Side-chain changes in a nanobody against a thioredoxin-like protein

The starting design is a 121-residue nanobody (VHH) with no well-defined position on its target, a thioredoxin-like fold domain-containing protein from Methanosarcinales. The target sequence used here may be one domain of that protein. All structures and binding changes below are a model's predictions, not laboratory observations.

Target sequence: MKHEIEIFTSGCYLCREAVEIVEKAKCSECTLTEYNLAEKCESEICLAKAKKYGIKAMPTIVVDGRIAIEGKPTVEKVKKVLGM

Starting nanobody: QVQLVESGGGLVQAGGSLRLSCAASGRTSGILLMGWFRQAPGKEREFVAVVYWSSGSTDYAHSVKGRFTISRDNAKNTVYLQMNSLKPEDTAVYYCAVVILGDDGYAYMYWGQGTQVTVSS

Backbone model:
Amino acid sequence: MKHEIEIFTSGCYLCREAVEIVEKAKCSECTLTEYNLAEKCESEICLAKAKKYGIKAMPTIVVDGRIAIEGKPTVEKVKKVLGM
Amino acid sequence: QVQLVESGGGLVQAGGSLRLSCAASGRTSGILLMGWFRQAPGKEREFVAVVYWSSGSTDYAHSVKGRFTISRDNAKNTVYLQMNSLKPEDTAVYYCAVVILGDDGYAYMYWGQGTQVTVSS
């Protein structure tokens, strides 16, 4: 099953851990895009998406356009939200 | 807690200029970026400009490049938006935003209440 995973980060220590955990836990067909708000990215996209989803804290994991996990995840929680 | 106070909005004729200010107060150590969004009547809120606090790098929406300049005063935790060559389509409520790294290892995003900019033809 293919999921679109977006992770909003800020370069914080918990953010780096969250990216590693999601990479480890995600399905092979799933896509992962990181929006690091502490680094220059295409800000029309990164900041616009943060506003659109109502991101209040980082890290936050968005799955298929909906906030799924706020804060640092576990491998088990990521697999659960992905239906694995 | 962090509070953002925008100021400098108002009514101006097309071709004119305005300078917006936004000051962050409260627990402000660890600012990562500050920026501006705007929302016109009947439209979605859109990105305008951002400055990254450590590097000083900036980015702009295509619609304002060359006309708007974002700058900062680190000592005052304040961001500015210089808006030149204003057009009626720049009419909107302008919102300030800040992203701050917290002591808990999370980063937080805060928004101001907005300041009205009206550009008459």
């Amino acid at each position: 099953m293919k999921h679109e995973i977006e992770i909003f980060t800020s370069g914080c220590y918990l953010c780096r851990e969250a990216v590693e955990i999601v990479e480890k836990a995600k399905c092979s067909e799933c896509t992962l895009t990181e929006y690091n708000l502490a680094e220059k990215c295409e800000s029309e996209i990164c900041l616009a998406k943060a506003k659109k989803y109502g991101i209040k804290a980082m890290p936050t994991i968005v799955v298929d356009g909906r906030i799924a996990i706020e804060g640092k995840p576990t491998v088990e929680k990521v697999k659960k939200v992905l239906g694995m | 807690q962090v509070q953002l106070v925008e100021s400098g909005g108002g009514l101006v004729q097309a071709g004119g200029s305005l300078r917006l200010s936004c000051a962050a107060s409260g627990r402000t150590s660890g600012i990562l970026l500050m920026g501006w969004f705007r929302q016109a009547p009947g439209k979605e809120r859109e990105f305008v400009a951002v400055v990254y606090w450590s590097s000083g790098s900036t980015d702009y929406a295509h619609s304002v490049k060359g006309r708007f300049t974002i700058s900062r005063d680190n000592a005052k935790n304040t961001v500015y938006l210089q808006m030149n060559s204003l057009k009626p389509e720049d009419t909107a409520v302008y919102y300030c935003a800040v992203v701050i790294l917290g002591d808990d290892g999370y980063a937080y995003m805060y928004w101001g209440q907005g300041t009205q900019v009206t550009v008459s033809s």

Residues are numbered sequentially along each chain, not by an antibody scheme, and belong to the nanobody unless marked as the target's. Each mutant is built on and compared with the template, meaning the best design so far.

V50W+D59M, both in CDR2, scores below the starting design. The changes add bulk and remove a negative charge, but neither design docks reliably, so there are no contacts to explain the result. The template stays as it is.

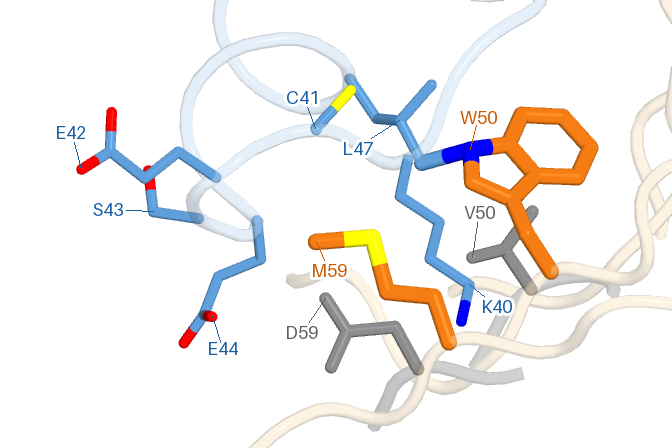
D59M and V50W near target Lys40, Ser43, Glu44 and Leu47, with old side chains in gray, new ones in orange and target residues in blue. Each close-up shows one of several predicted models, with close polar atoms joined by dashes; a bond that most other predictions lack is treated as absent in the text.

S54R, also in CDR2, outperforms the starting design in silico and becomes the template. The nanobody now takes up a defined position, yet Arg54 makes no consistent contact with the target. Any benefit from the long, positively charged side chain may be indirect.

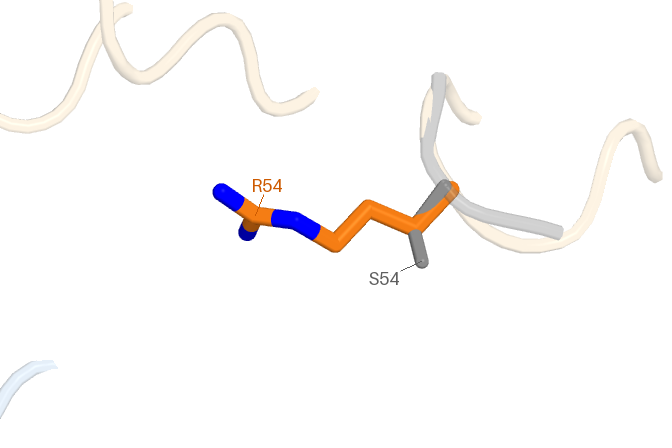
S54R, with no target residue close enough to be drawn.

With L32I+S57G+D59N, predicted affinity decreases, and the changes are dropped. In the template, Leu32 of CDR1 rests against target Ala38, and Ser57 of CDR2 grazes target Lys40. Asp59 lies against that lysine and hydrogen-bonds to both the backbone and side chain of target Ser43. The mutant's placement becomes uncertain. Asparagine keeps aspartate's size but trades an acceptor oxygen for a donor and loses the charge, which could matter, though any of the changes may be responsible.

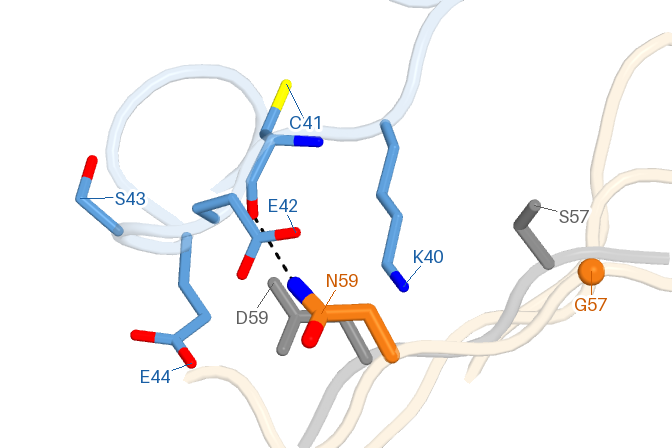
D59N and S57G beside target Lys40, Ser43 and Glu44.

V50A ranks far better and is carried forward. Val50 pressed against Leu47 on a target helix, whereas alanine only brushes it. Leu33 now reaches that leucine, framework Phe47 shifts from target Ser43 and Glu44 to target Ile45 and Ala48, and framework Arg45 is no longer close to the like-charged target Lys51. Trimming the branched valine probably lets its neighbours settle more comfortably against the helix.

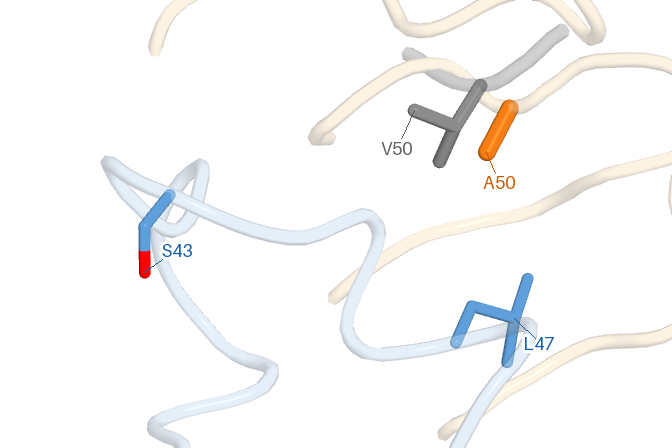
V50A with target Ser43 and Leu47.

The CDR3 mutant I100V+L101P+M109W is superior by the score and becomes the template. Position 100 makes no lasting contact before or after, and Pro101 gives up the light touch of Leu101 on target Ser10 and Cys12. Trp109 keeps the methionine's backbone hydrogen bond with target Lys56 and its contact with target Leu47, and also spreads over target Leu37, Ala50 and Lys56. A broad aromatic ring suits such a largely nonpolar patch, though this mutant cannot separate its contribution from the others. Phe47 and Arg45 return to their earlier neighbours.

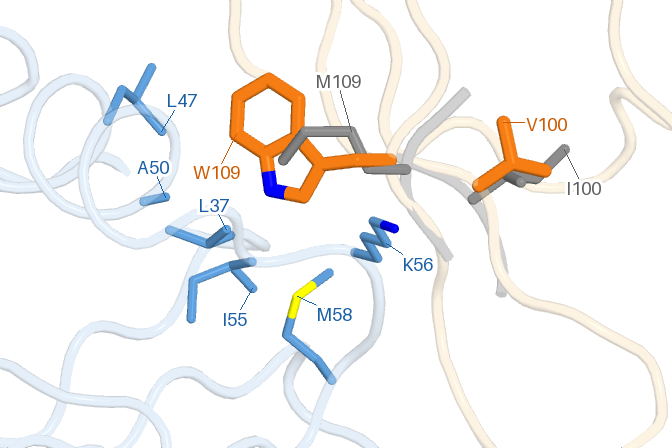
M109W and I100V, with target Leu37, Leu47, Ala50 and Lys56.

L32Y+R54S+W109I scores about level with the template and is not adopted. Tyr32 adds contacts with target Ser10 and Gly11 and a hydrogen bond to the backbone of target Cys12, while Ser54 loses the arginine's faint contact with target Ala38 and Glu39. Ile109 keeps the backbone bond but exchanges the tryptophan's broad coverage for target Met58. Elsewhere, hydrogen bonding to target Ser43 diminishes, Asp59 forms a salt bridge with target Lys40, and Gly105 bonds to the backbone of target Leu14. The gains and losses may simply cancel.

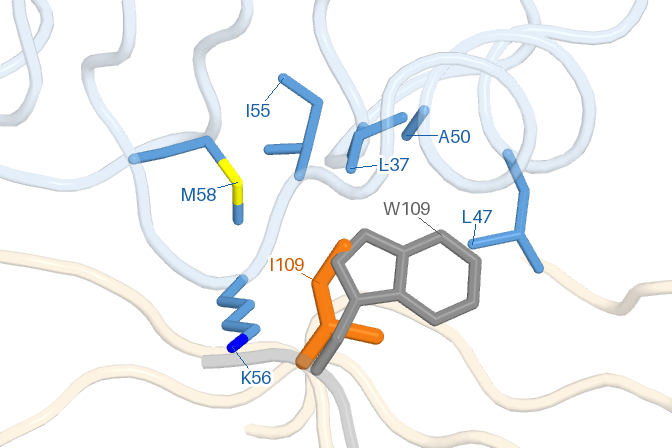
W109I among target Leu37, Leu47, Ala50, Lys56 and Met58.

L33V+A50S+Y52K underperforms heavily in silico and is discarded. In the template, Leu33 contacts target Leu37 and Leu47, with Ala50 just touching the latter. Tyr52 of CDR2 lies along target Leu37, Glu39 and Lys40 and hydrogen-bonds to target Ser43. The mutant has no dependable docking position. A shorter side chain, a hydroxyl beside a leucine and the loss of an aromatic ring could each contribute.

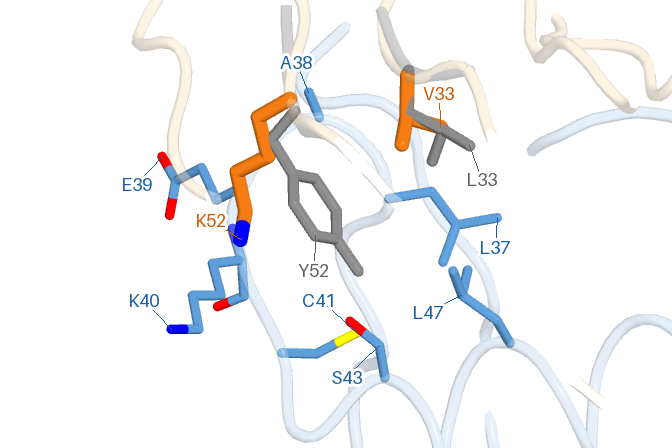
Y52K and L33V laid onto the earlier design's pose, near target Leu37, Glu39, Lys40, Ser43 and Leu47.

Y52R+G105N+Y106L ranks far worse, leaving the template unchanged. Arg52 hydrogen-bonds to the backbone of target Leu37 and Glu39 but lacks the tyrosine's bond to target Ser43, and Asp59 loses its hold on that serine's backbone. In CDR3, Asn105 rests against target Leu14. Tyr106 had covered target Leu14, Met58, Pro59 and Gly71, of which Leu106 keeps only the methionine. The new hydrogen bonds apparently do not make up for what is lost.

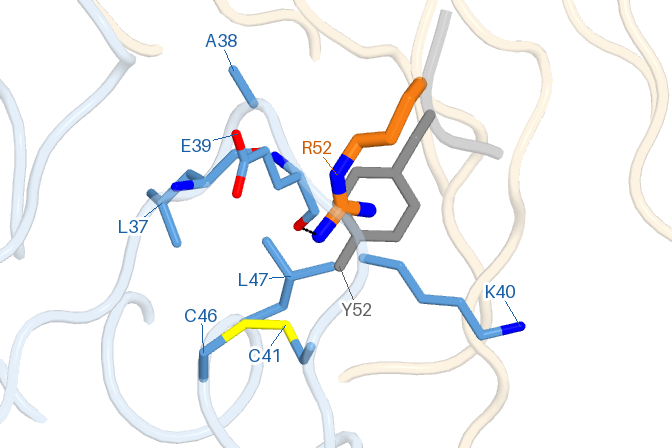
Y52R with target Leu37, Ala38, Glu39 and Lys40.

G30N leaves predicted affinity essentially unchanged and is not kept. Neither glycine nor asparagine engages the target from this CDR1 position, so the added amide has no evident partner.

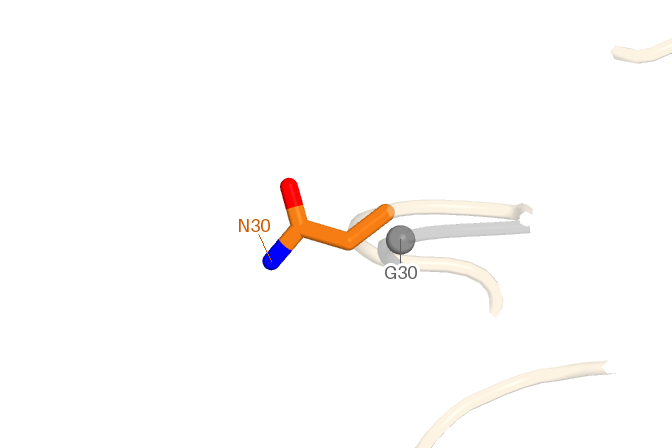
G30N, with no target residue near enough to show.

For A107L+Y108F, predicted affinity decreases sharply, and the template stands. Ala107 pairs backbone to backbone with target Met58 and nestles against it, while Tyr108 contacts target Ala57. After the changes, the model cannot place the nanobody with confidence. Backbone pairing brings two chains close together, so leucine may be too bulky here, although removal of the tyrosine hydroxyl cannot be ruled out.

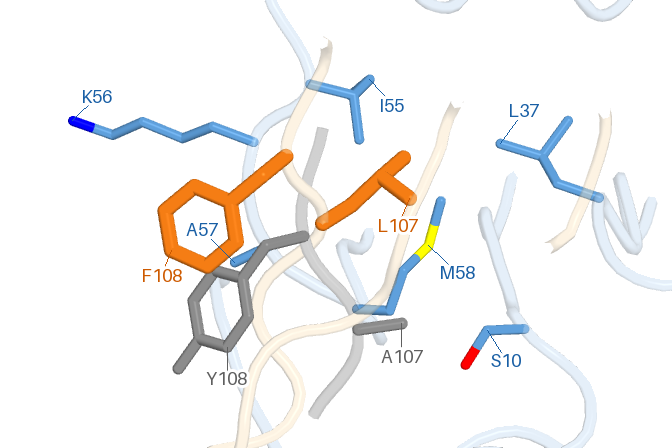
A107L and Y108F along target Lys56, Ala57 and Met58.

D59E scores far below the template and is set aside. Glutamate keeps the charge but is a methylene longer. It loses the aspartate's hydrogen bonds to target Ser43 and its contact with target Lys40, and lies against target Glu44 instead. Tyr52 also loses its bond to the serine, and a new salt bridge from Lys65 to target Glu44 does not rescue the mutant. This site seems to need aspartate's exact reach.

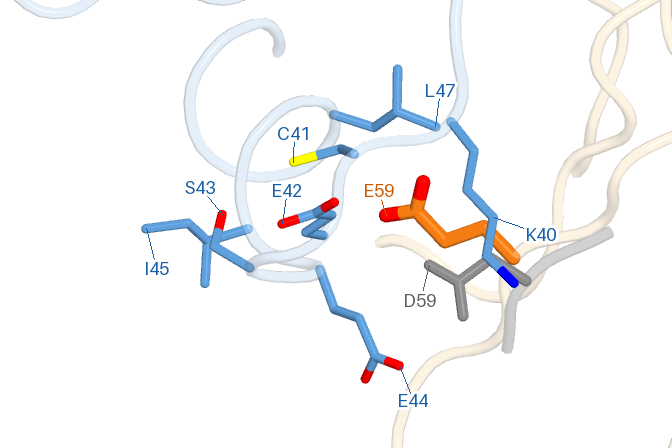
D59E near target Lys40, Ser43 and Glu44.

W109M is markedly inferior by the score, so tryptophan stays. Methionine preserves the backbone bond with target Lys56, but of the patch formed by target Leu37, Leu47, Ala50 and Lys56, it covers only the alanine. Framework Phe37 also slips from target Lys51 to target Ala48. This lone reversal supports a real contribution from the ring, and suggests that the earlier tie with Ile109 owed something to compensating contacts.

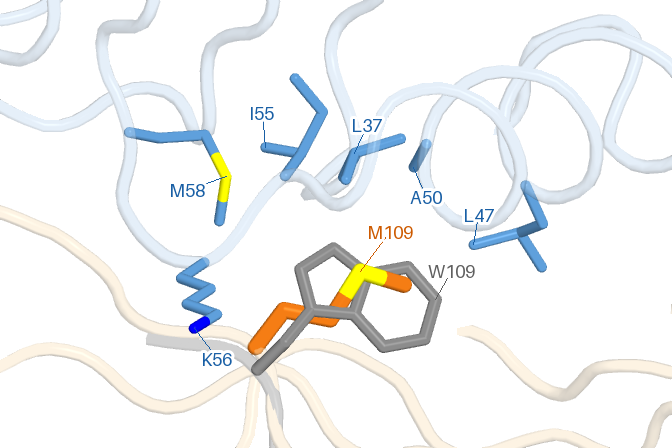
W109M facing target Leu37, Leu47, Ala50 and Lys56.

Y52W+A107W+W109I ranks much worse and is not carried forward. No reliable arrangement of the complex emerges. The changes remove the hydroxyl suited to target Ser43, put a large ring where alanine fitted against target Met58, and shrink the side chain covering the nonpolar patch. Their separate costs are unknown.

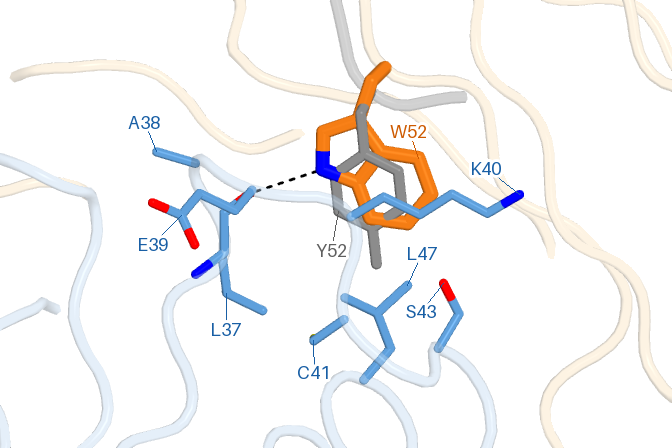
Y52W beside target Leu37, Glu39, Lys40 and Ser43.

Y106I+W109V underperforms the template by a wide margin in silico and is dropped. Ile106 contacts target Leu14, Ala57 and Met58 but no longer reaches target Pro59 or Gly71. Val109 retains only its interactions with target Lys56. Farther away, Phe47 leaves target Ser43 and Glu44, and Tyr52 loses its hydrogen bond, so shrinking these CDR3 side chains appears to disturb the wider interface.

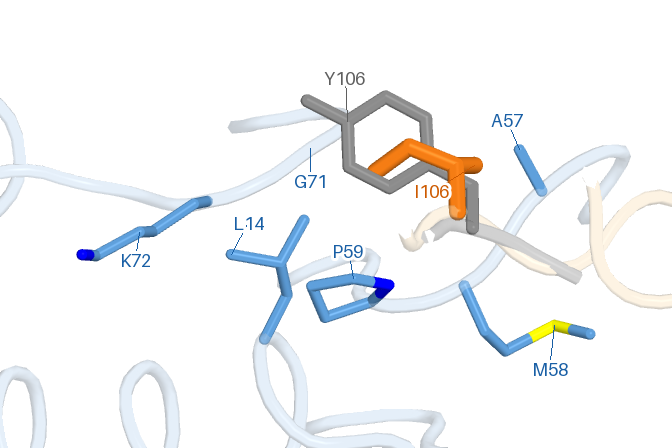
Y106I with target Leu14, Ala57, Met58, Pro59 and Gly71.

With G105F, predicted affinity decreases steeply, and glycine is retained. Gly105 only skims target Cys12 and Leu14, whereas phenylalanine leans on the leucine, and Leu32 gains a contact with target Ser10. These contacts do not explain the loss. The loop may need a backbone shape that glycine adopts more easily than other residues.

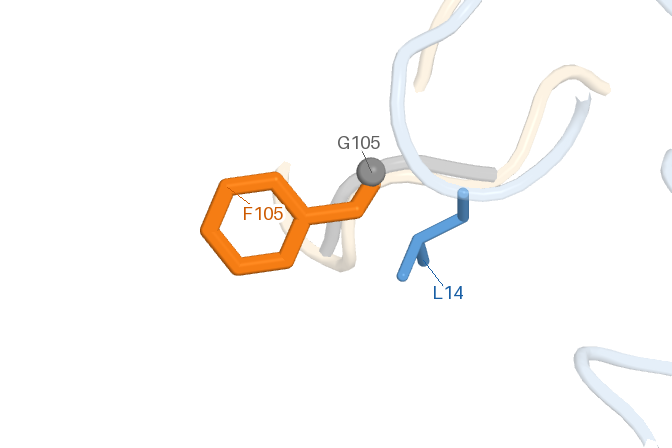
G105F next to target Leu14.

L33M+M34T, in CDR1, scores above the template and replaces it. Met33 keeps the contact with target Leu47 but gives up target Leu37, and position 34 stays off the interface. Tyr52 gains target Ala38, Val99 takes over from Tyr106 against target Met58, and Arg45 is again relieved of its like-charge encounter with target Lys51. The benefit may come from this resettling, and cannot be assigned to either change alone.

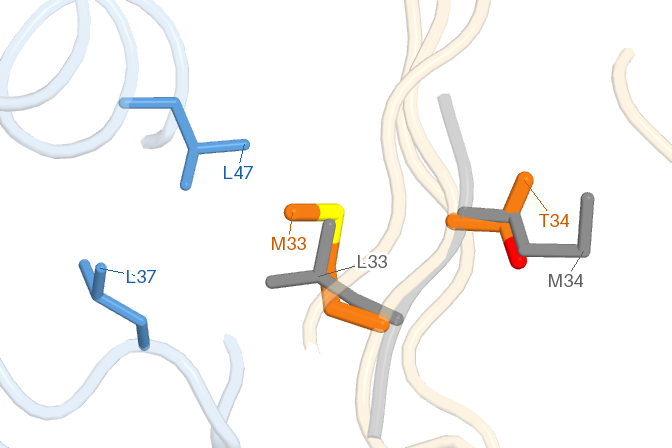
L33M and M34T, with target Leu37 and Leu47.

Y52W+A107I+Y108W is far inferior by the score and is discarded. The template's Tyr52 lies along target Ala38, Glu39 and Lys40 and bonds to target Ser43, while Ala107 and Tyr108 meet target Met58 and Ala57. With all three enlarged, the nanobody's position becomes uncertain. Crowding and loss of the Tyr52 hydroxyl are both plausible causes.

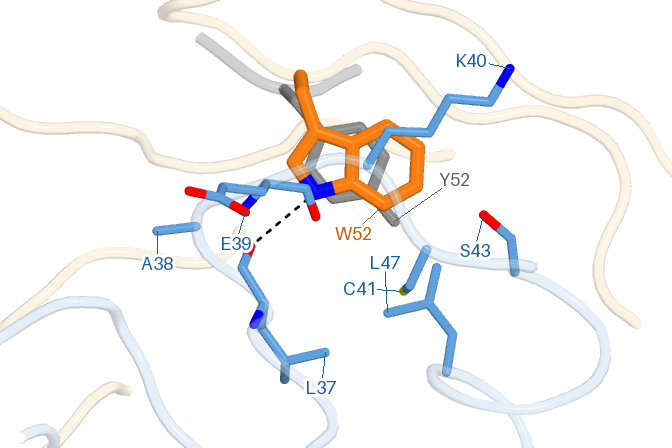
Y52W near target Ala38, Glu39, Lys40 and Ser43.

Y106S ranks about the same as the template, which is kept. Serine replaces the ring's contacts with target Leu14, Pro59 and Gly71 by glancing ones with target Cys12, Leu14 and Met58. Meanwhile Gly105 gains a backbone hydrogen bond with target Leu14, which may compensate. The ring seems dispensable in this template, hinting that the earlier losses with Leu106 and Ile106 owed much to their accompanying changes.

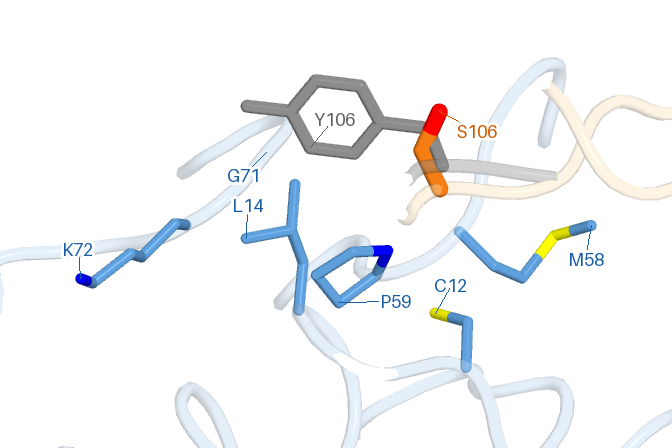
Y106S with target Cys12, Leu14, Met58, Pro59 and Gly71.

Y52S scores far below the template and is not adopted. The nanobody no longer docks in a well-defined way. Serine has a hydroxyl, but it probably can neither span target Ala38, Glu39 and Lys40 nor reach target Ser43 as tyrosine does. Here the cost can be assigned to position 52 alone.

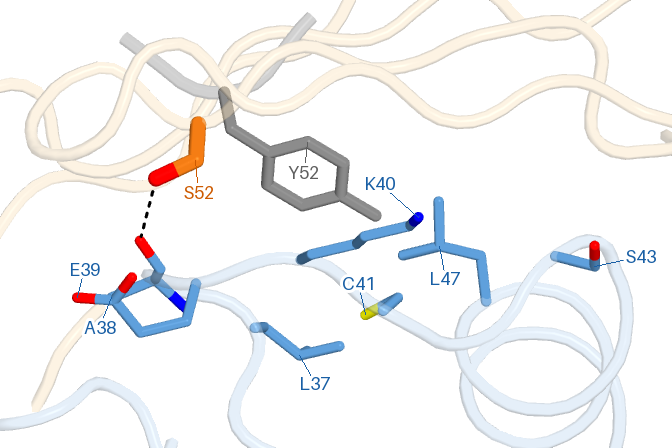
Y52S beside target Ala38, Glu39, Lys40 and Ser43.

The best design overall carries L33M+M34T+V50A+S54R+I100V+L101P+M109W. It ranks far better than the starting design and has a confidently predicted interface.

Final nanobody: QVQLVESGGGLVQAGGSLRLSCAASGRTSGILMTGWFRQAPGKEREFVAAVYWRSGSTDYAHSVKGRFTISRDNAKNTVYLQMNSLKPEDTAVYYCAVVVPGDDGYAYWYWGQGTQVTVSS

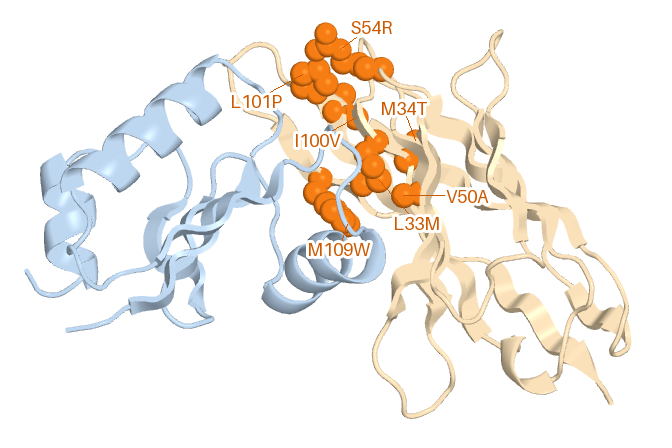
The whole final complex, with the target in pale blue, the nanobody in pale orange and side chains that differ from the start as orange spheres.

Against this target, the predictions favor a precise polar fit around target Lys40 and Ser43, supplied by the ring and hydroxyl of Tyr52 and the short carboxylate of Asp59. Beside target Leu47 they favor a small alanine at position 50, with Met33 and framework Phe37 and Phe47 lining the helix. In CDR3 they favor backbone pairing with target Lys56 and Met58, and a tryptophan at 109 to cover target Leu37, Leu47 and Ala50. Gly105 is best left small, and probably Ala107 too, although it was never changed alone. Arg54 was favored for reasons the contacts leave unclear, while position 30 tolerates asparagine and position 106 serine. The predictions argue against replacing Tyr52, lengthening Asp59, adding bulk at 105 or 107, and shrinking Trp109 without compensating contacts elsewhere.